Designing a nanobody against a DUF4280 domain-containing protein

The target was a DUF4280 domain-containing protein, and the sequence used may be just one domain of it.

Target sequence: MSGFLLNTGSTLLCPHAGQVSIITTNVRVKVDGQPAVTFSDTYLVSGCPFTIPPSKPQPCVKVQWLVPATRVRVGGQPVLLQSSSGLCQSAEQIPQGPPNVVMTQVRVKGT

The starting binder was a 113-residue nanobody (VHH): QVQLQESGGGLVQPGGSLRLSCAASGTDFEYYAQGWYRQAPGKERELVASINNYGRARYAESVEGRFTISRDNVKNTLYLQMNSLKPEDTAMYYCRDYLTQSWGQGTQVTVSS

Numbering runs sequentially along each chain and does not follow an antibody scheme. The site on the target combined strand residues (L13, C14, A17, Q19, N100, V102) with proline-rich loops, including P15–H16, P49, F50, P53 and Q96–P99. Much of this surface was nonpolar, with hydrogen-bonding groups scattered across it.

All structures and binding outcomes here came from a structure prediction model, and none was measured. A script chose the mutations, always in the nanobody, and each design was built on and compared with the best so far, called the incumbent.

Design 1. L99I came out far behind the starting nanobody in the prediction. In CDR3, L99 had only grazed target P15 and Q96–P98, yet with isoleucine the model could not place the binder reliably. Branching next to the backbone may have disturbed the loop, but such light contacts did not explain so large a loss.

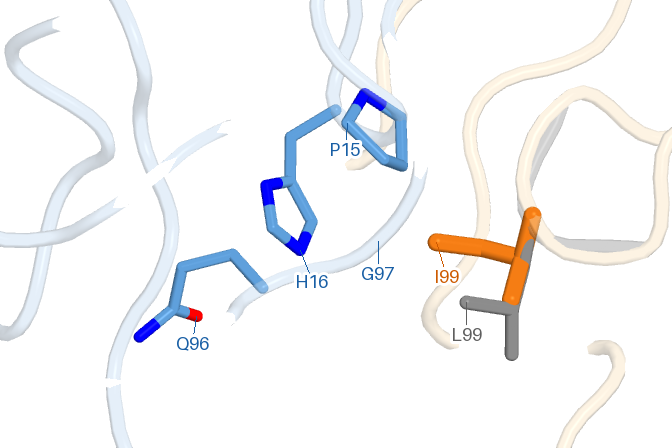
L99I overlaid on the earlier pose near target P15 and Q96, with the old side chain gray, the new one orange and target residues blue. Here and below, any dashes link polar atoms that lie close in one sampled model; a bond that most other predictions lack is treated as absent in the text.

Design 2. With R58W, predicted affinity was much lower. R58, in CDR2, had donated a hydrogen bond to target Q19, and no dependable complex emerged without it. Tryptophan's rigid ring probably could not reproduce the reach of arginine's flexible, polar side chain.

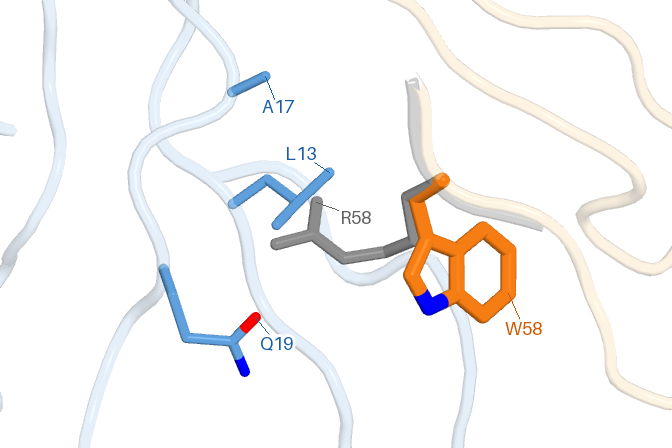
R58W superimposed on the earlier pose, beside target L13, A17 and Q19.

Design 3. R58P made the nanobody far less likely to bind, by the model, and its placement was again uncertain. Proline cannot donate a hydrogen bond to target Q19, and it also constrains the backbone. With two very different replacements faring alike, the arginine itself seemed to matter.

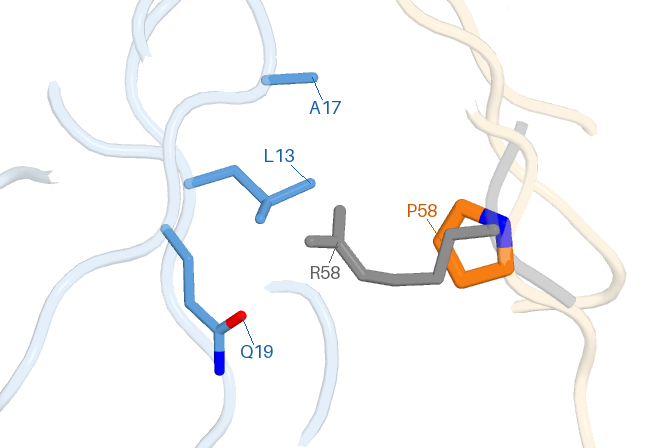
R58P with target L13, A17 and Q19.

Design 4. S50L improved predicted binding and became the incumbent. The small CDR2 serine had hardly reached target L13, whereas leucine packed against it. Binder Y98 also picked up a contact with target V102. The likely reason for the gain was that leucine filled spare room beside a hydrophobic patch.

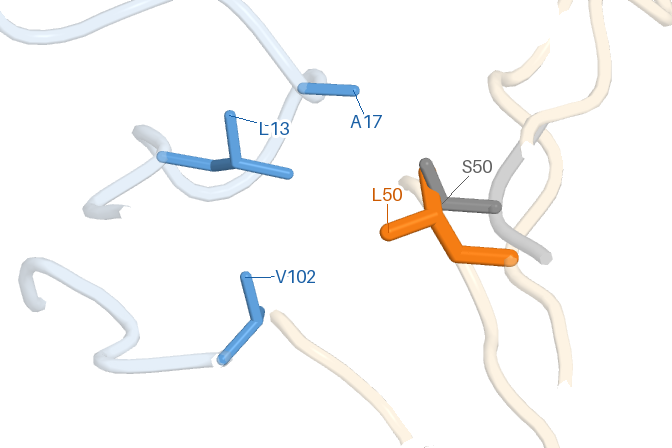
S50L next to target L13, A17 and V102.

Design 5. Y32D/R96L/L99F was expected to hurt badly, and the model settled on no trustworthy arrangement. In CDR1, Y32 had rested on target P15 and H16, while binder R96 and L99 made only glancing contacts. Trading an aromatic ring for a charge beside a proline was a plausible cause, but the mutations were not separated.

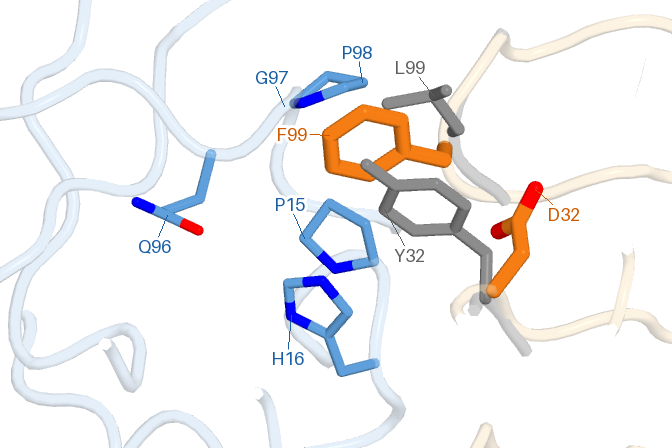
Y32D and L99F laid onto the earlier pose, with target P15, H16 and Q96–P98.

Design 6. For A33Q/L50W/R58W, predicted binding was sharply reduced, with no credible docking. In the incumbent, CDR1's A33 had sat against target H16 and A17 and formed a backbone-to-backbone hydrogen bond with P15. Binder L50 had covered target L13, and R58 had bonded to Q19 and the A17 backbone. R58W had already been damaging alone, so little could be learned about the other two.

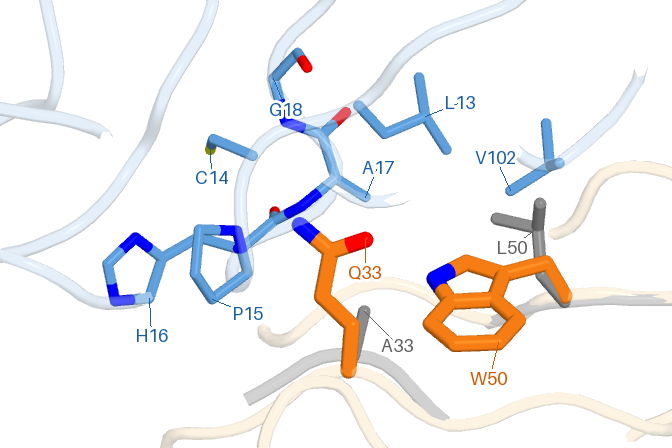
A33Q and L50W overlaid on the earlier pose, near target L13–G18 and V102.

Design 7. Y98F came out far ahead in the prediction and took over as incumbent. This CDR3 residue kept its packing on target P15, N100 and V102 and its backbone hydrogen bond to N100, and now reached L13 too. Burying a hydroxyl without a partner is costly, so removing it probably let the ring fit this nonpolar surface better.

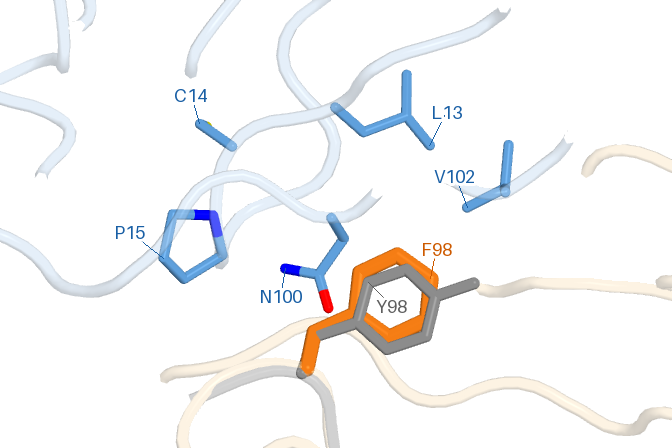
Y98F among target L13, C14, P15, N100 and V102.

Design 8. Predicted affinity was lower for Y31F/Y32A/L99Q. Binder F31 lay on target F50 and P53 just as the tyrosine had, and Q99 added packing on P15 and a hydrogen bond to the Q96 backbone. Binder A32, however, lost target H16 and only brushed P15. The missing ring seemed the likeliest cost, although it was not tested alone.

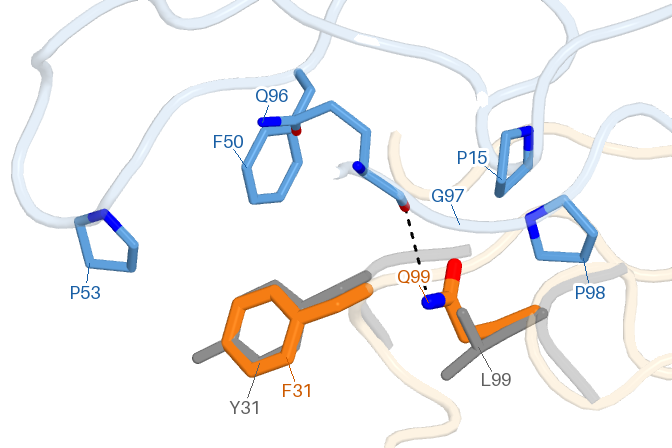
Y31F and L99Q with target P15, F50, P53 and Q96–P98.

Design 9. A33W/F98D/L99I left the nanobody much less likely to bind, by the model, which found no convincing complex. The design put a large ring where A33 had fitted snugly against target H16 and A17, and a charge where F98 had covered L13, P15 and V102. L99I had also been harmful alone, so any of the three could have been responsible.

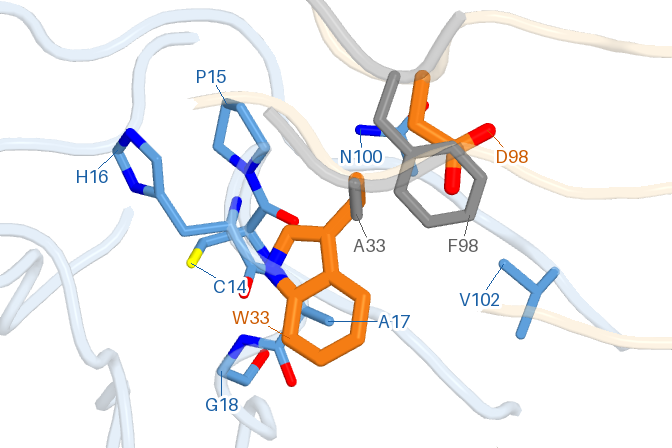
A33W and F98D superimposed on the earlier pose, with target C14–G18, N100 and V102.

Design 10. Y31V/A33R/N52M fell far behind in the prediction and could not be docked with confidence. Valine removed the ring that had lain on target F50 and P53, and arginine may have crowded the backbone hydrogen bond to P15. Methionine replaced a CDR2 asparagine that had skimmed target H16, A17 and P49. Their individual effects remained unknown.

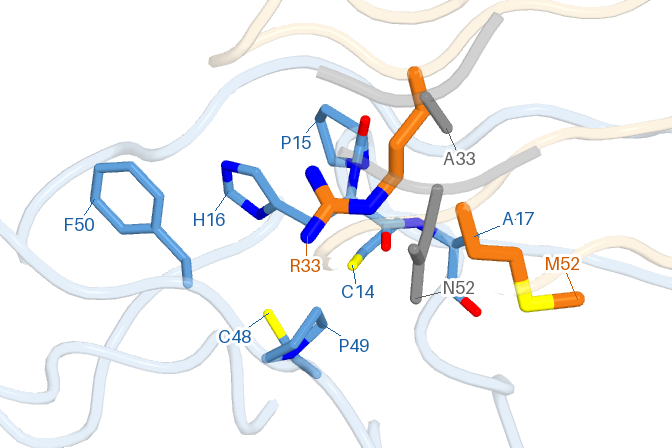
A33R and N52M laid onto the earlier pose, near target P15–A17 and C48–F50.

Design 11. With N53S/Y54H/L99Y, predicted affinity was higher, and this became the new incumbent. Binder Y99 packed on target P15, Q96 and G97, which leucine had only grazed. In CDR2, S53 gave up asparagine's faint contacts, and H54 stayed on target P49 but lost tyrosine's hydrogen bond to its backbone. A flat ring lying across proline and glycine was a reasonable explanation, but no design isolated L99Y.

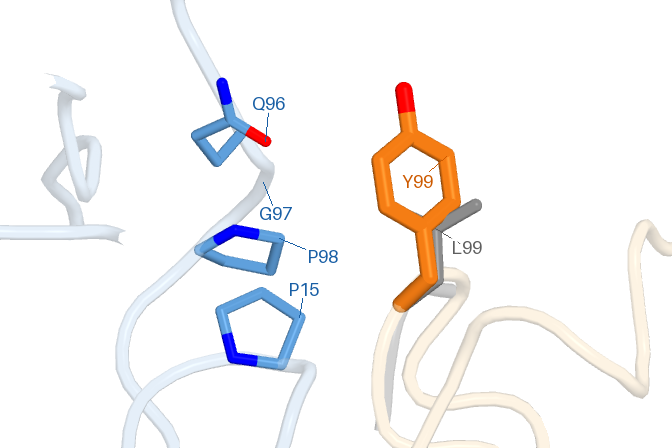
L99Y beside target P15 and Q96–P98.

Design 12. Y32F left predicted binding essentially unchanged, so the incumbent kept its tyrosine. Phenylalanine made the same contacts with target P15 and H16. The ring apparently did the work here, and the hydroxyl, unlike the one at binder position 98, made little difference.

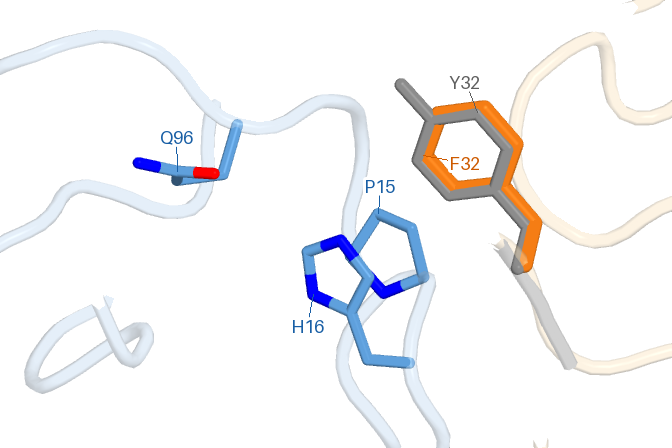
Y32F with target P15, H16 and Q96.

Design 13. N52L/R96N/Q101I was expected to hurt severely, and the binding geometry became unreliable. Binder N52 and R96 had touched the target only lightly, but Q101 in CDR3 had packed on target P98 and hydrogen-bonded to N100 and the P99 backbone. Isoleucine's side chain cannot make those bonds, although the other mutations may have contributed.

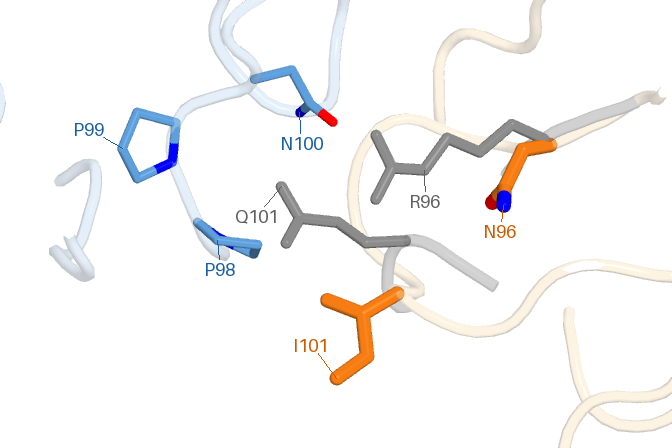
R96N and Q101I overlaid on the earlier pose, beside target P98–N100.

Design 14. Q101G reduced predicted binding. The complex still formed in the model, but glycine kept no steady contact with the target. This single mutation showed that the glutamine contributed, presumably through its packing on target P98 and its amide's bonds to P99 and N100.

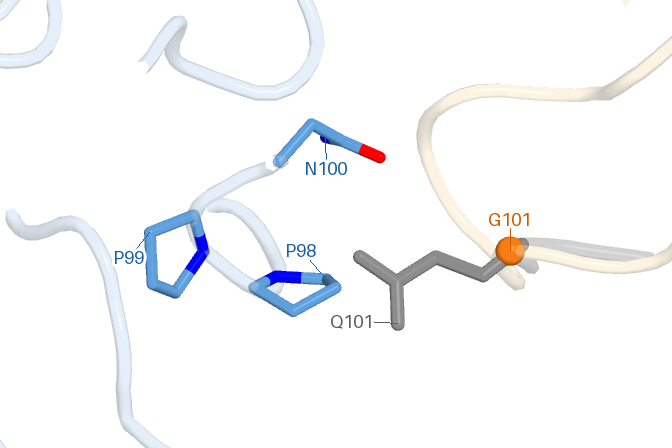
Q101G near target P98, P99 and N100.

Design 15. L50V/N52D/F98Q came out behind the incumbent in the prediction. The shorter V50 scarcely reached target L13. Binder Q98 retained target P15 and N100, including the backbone hydrogen bond, but lost L13 and V102. New packing between binder D52 and target P49 apparently did not make up for the thinner cover over the hydrophobic patch.

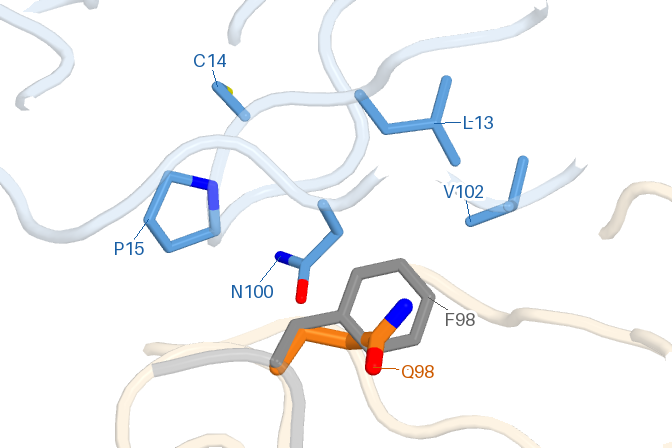
F98Q among target L13–P15, N100 and V102.

Design 16. Predicted affinity dropped steeply with Y32G/A33S/N52Q, and no reliable binding mode appeared. Glycine removed the ring from target P15 and H16, serine brought a hydroxyl into the close fit against H16 and A17, and glutamine lengthened binder residue 52. Several neighboring contacts were altered at once, so the loss could not be assigned to one.

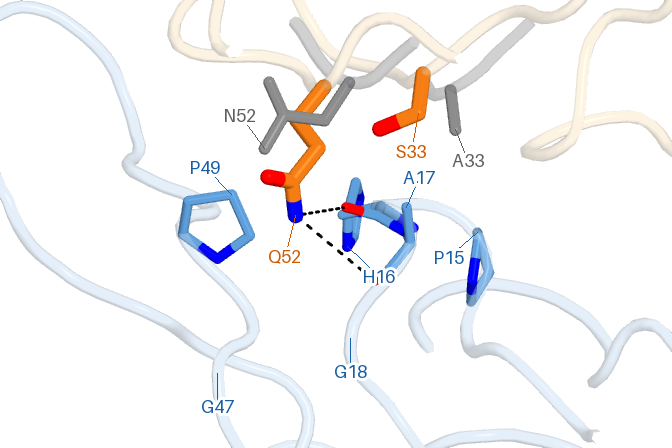
A33S and N52Q with target P15–G18, G47 and P49.

Design 17. N52Y greatly reduced predicted binding. Tyrosine packed on target A17 and P49, which asparagine had only skimmed, but binder R58 lost its hydrogen bond to target Q19. The added bulk may have shifted that arginine, so extra packing in one place seemed to cost a more valuable interaction nearby.

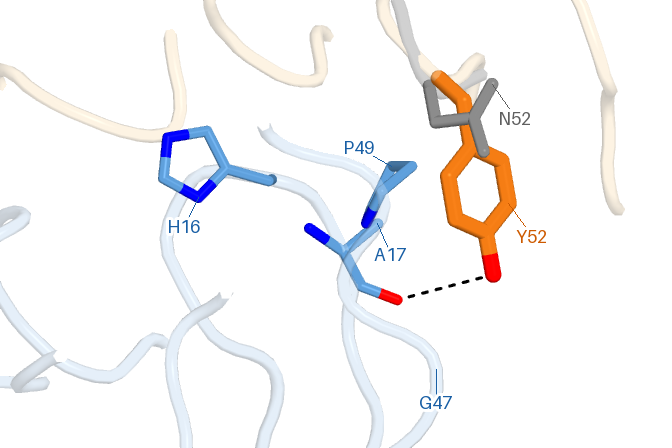
N52Y beside target H16, A17, G47 and P49.

Design 18. A33G made the nanobody less likely to bind, by the model. The backbone hydrogen bond to target P15 survived, but the packing on H16 and A17 disappeared, as did binder Y99's packing on target Q96. Binder S53 and H54 gained hydrogen bonds to the backbones of target H16 and P49, respectively, and F98 reached A17. These gains did not compensate, suggesting that alanine's methyl group filled a useful space or steadied the loop.

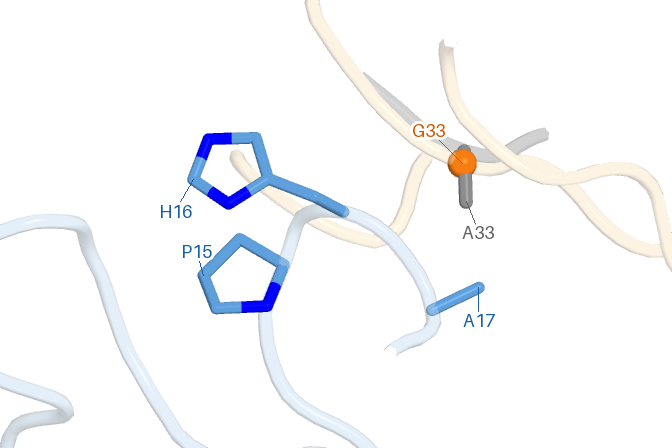
A33G against target P15, H16 and A17.

Design 19. A33E/R58Y/R96S ended far behind in the prediction, without a believable pose. Glutamate put a charge into the tight space by target H16 and A17, tyrosine replaced the arginine bonded to Q19 and the A17 backbone, and serine removed a slight contact with N100. The result matched earlier losses at binder positions 33 and 58 without distinguishing between them.

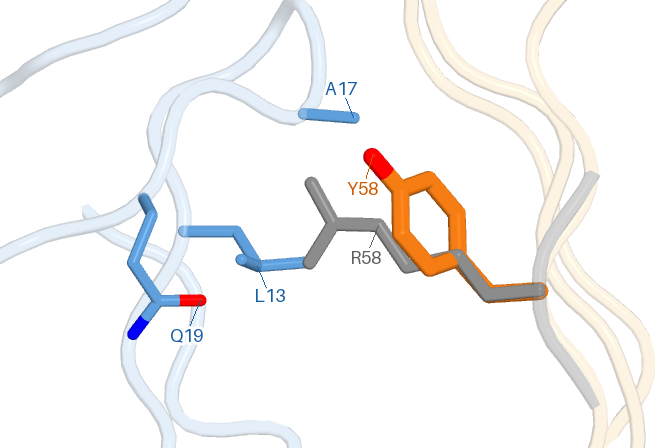
R58Y superimposed on the earlier pose, near target L13, A17 and Q19.

The best overall was design 11, carrying S50L/N53S/Y54H/Y98F/L99Y. It came out far ahead of the starting nanobody in the prediction, with a confidently modelled interface.

Final sequence: QVQLQESGGGLVQPGGSLRLSCAASGTDFEYYAQGWYRQAPGKERELVALINSHGRARYAESVEGRFTISRDNVKNTLYLQMNSLKPEDTAMYYCRDFYTQSWGQGTQVTVSS

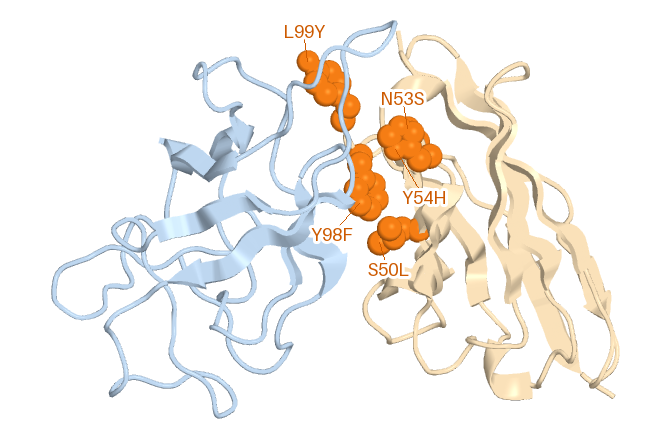
The whole final complex, with the target pale blue, the binder pale orange and the side chains that differ from the start as orange spheres.

Against this target, the predictions favored nonpolar cover for its L13, P15 and V102, best supplied by leucine at binder position 50 and phenylalanine at 98. They also favored an aromatic ring at 32 over target P15 and H16, and alanine at 33, where the two backbones met. Around that core, binder R58 and Q101 supplied hydrogen bonds to the target's A17/Q19 and P99/N100. Binder Y31, H54 and Y99 laid rings on the target's proline-rich loops, though none was tested alone. Framework residues E44 (on target F4 and V106) and L47 (on V102) were never varied.

The predictions disfavored replacing binder R58, stripping the side chain from 33 or 101, and putting tyrosine at 52 or isoleucine at 99. Larger residues at 33, polar ones at 98 and small ones at 32 also fared poorly, but only in combinations, so those warnings were less certain.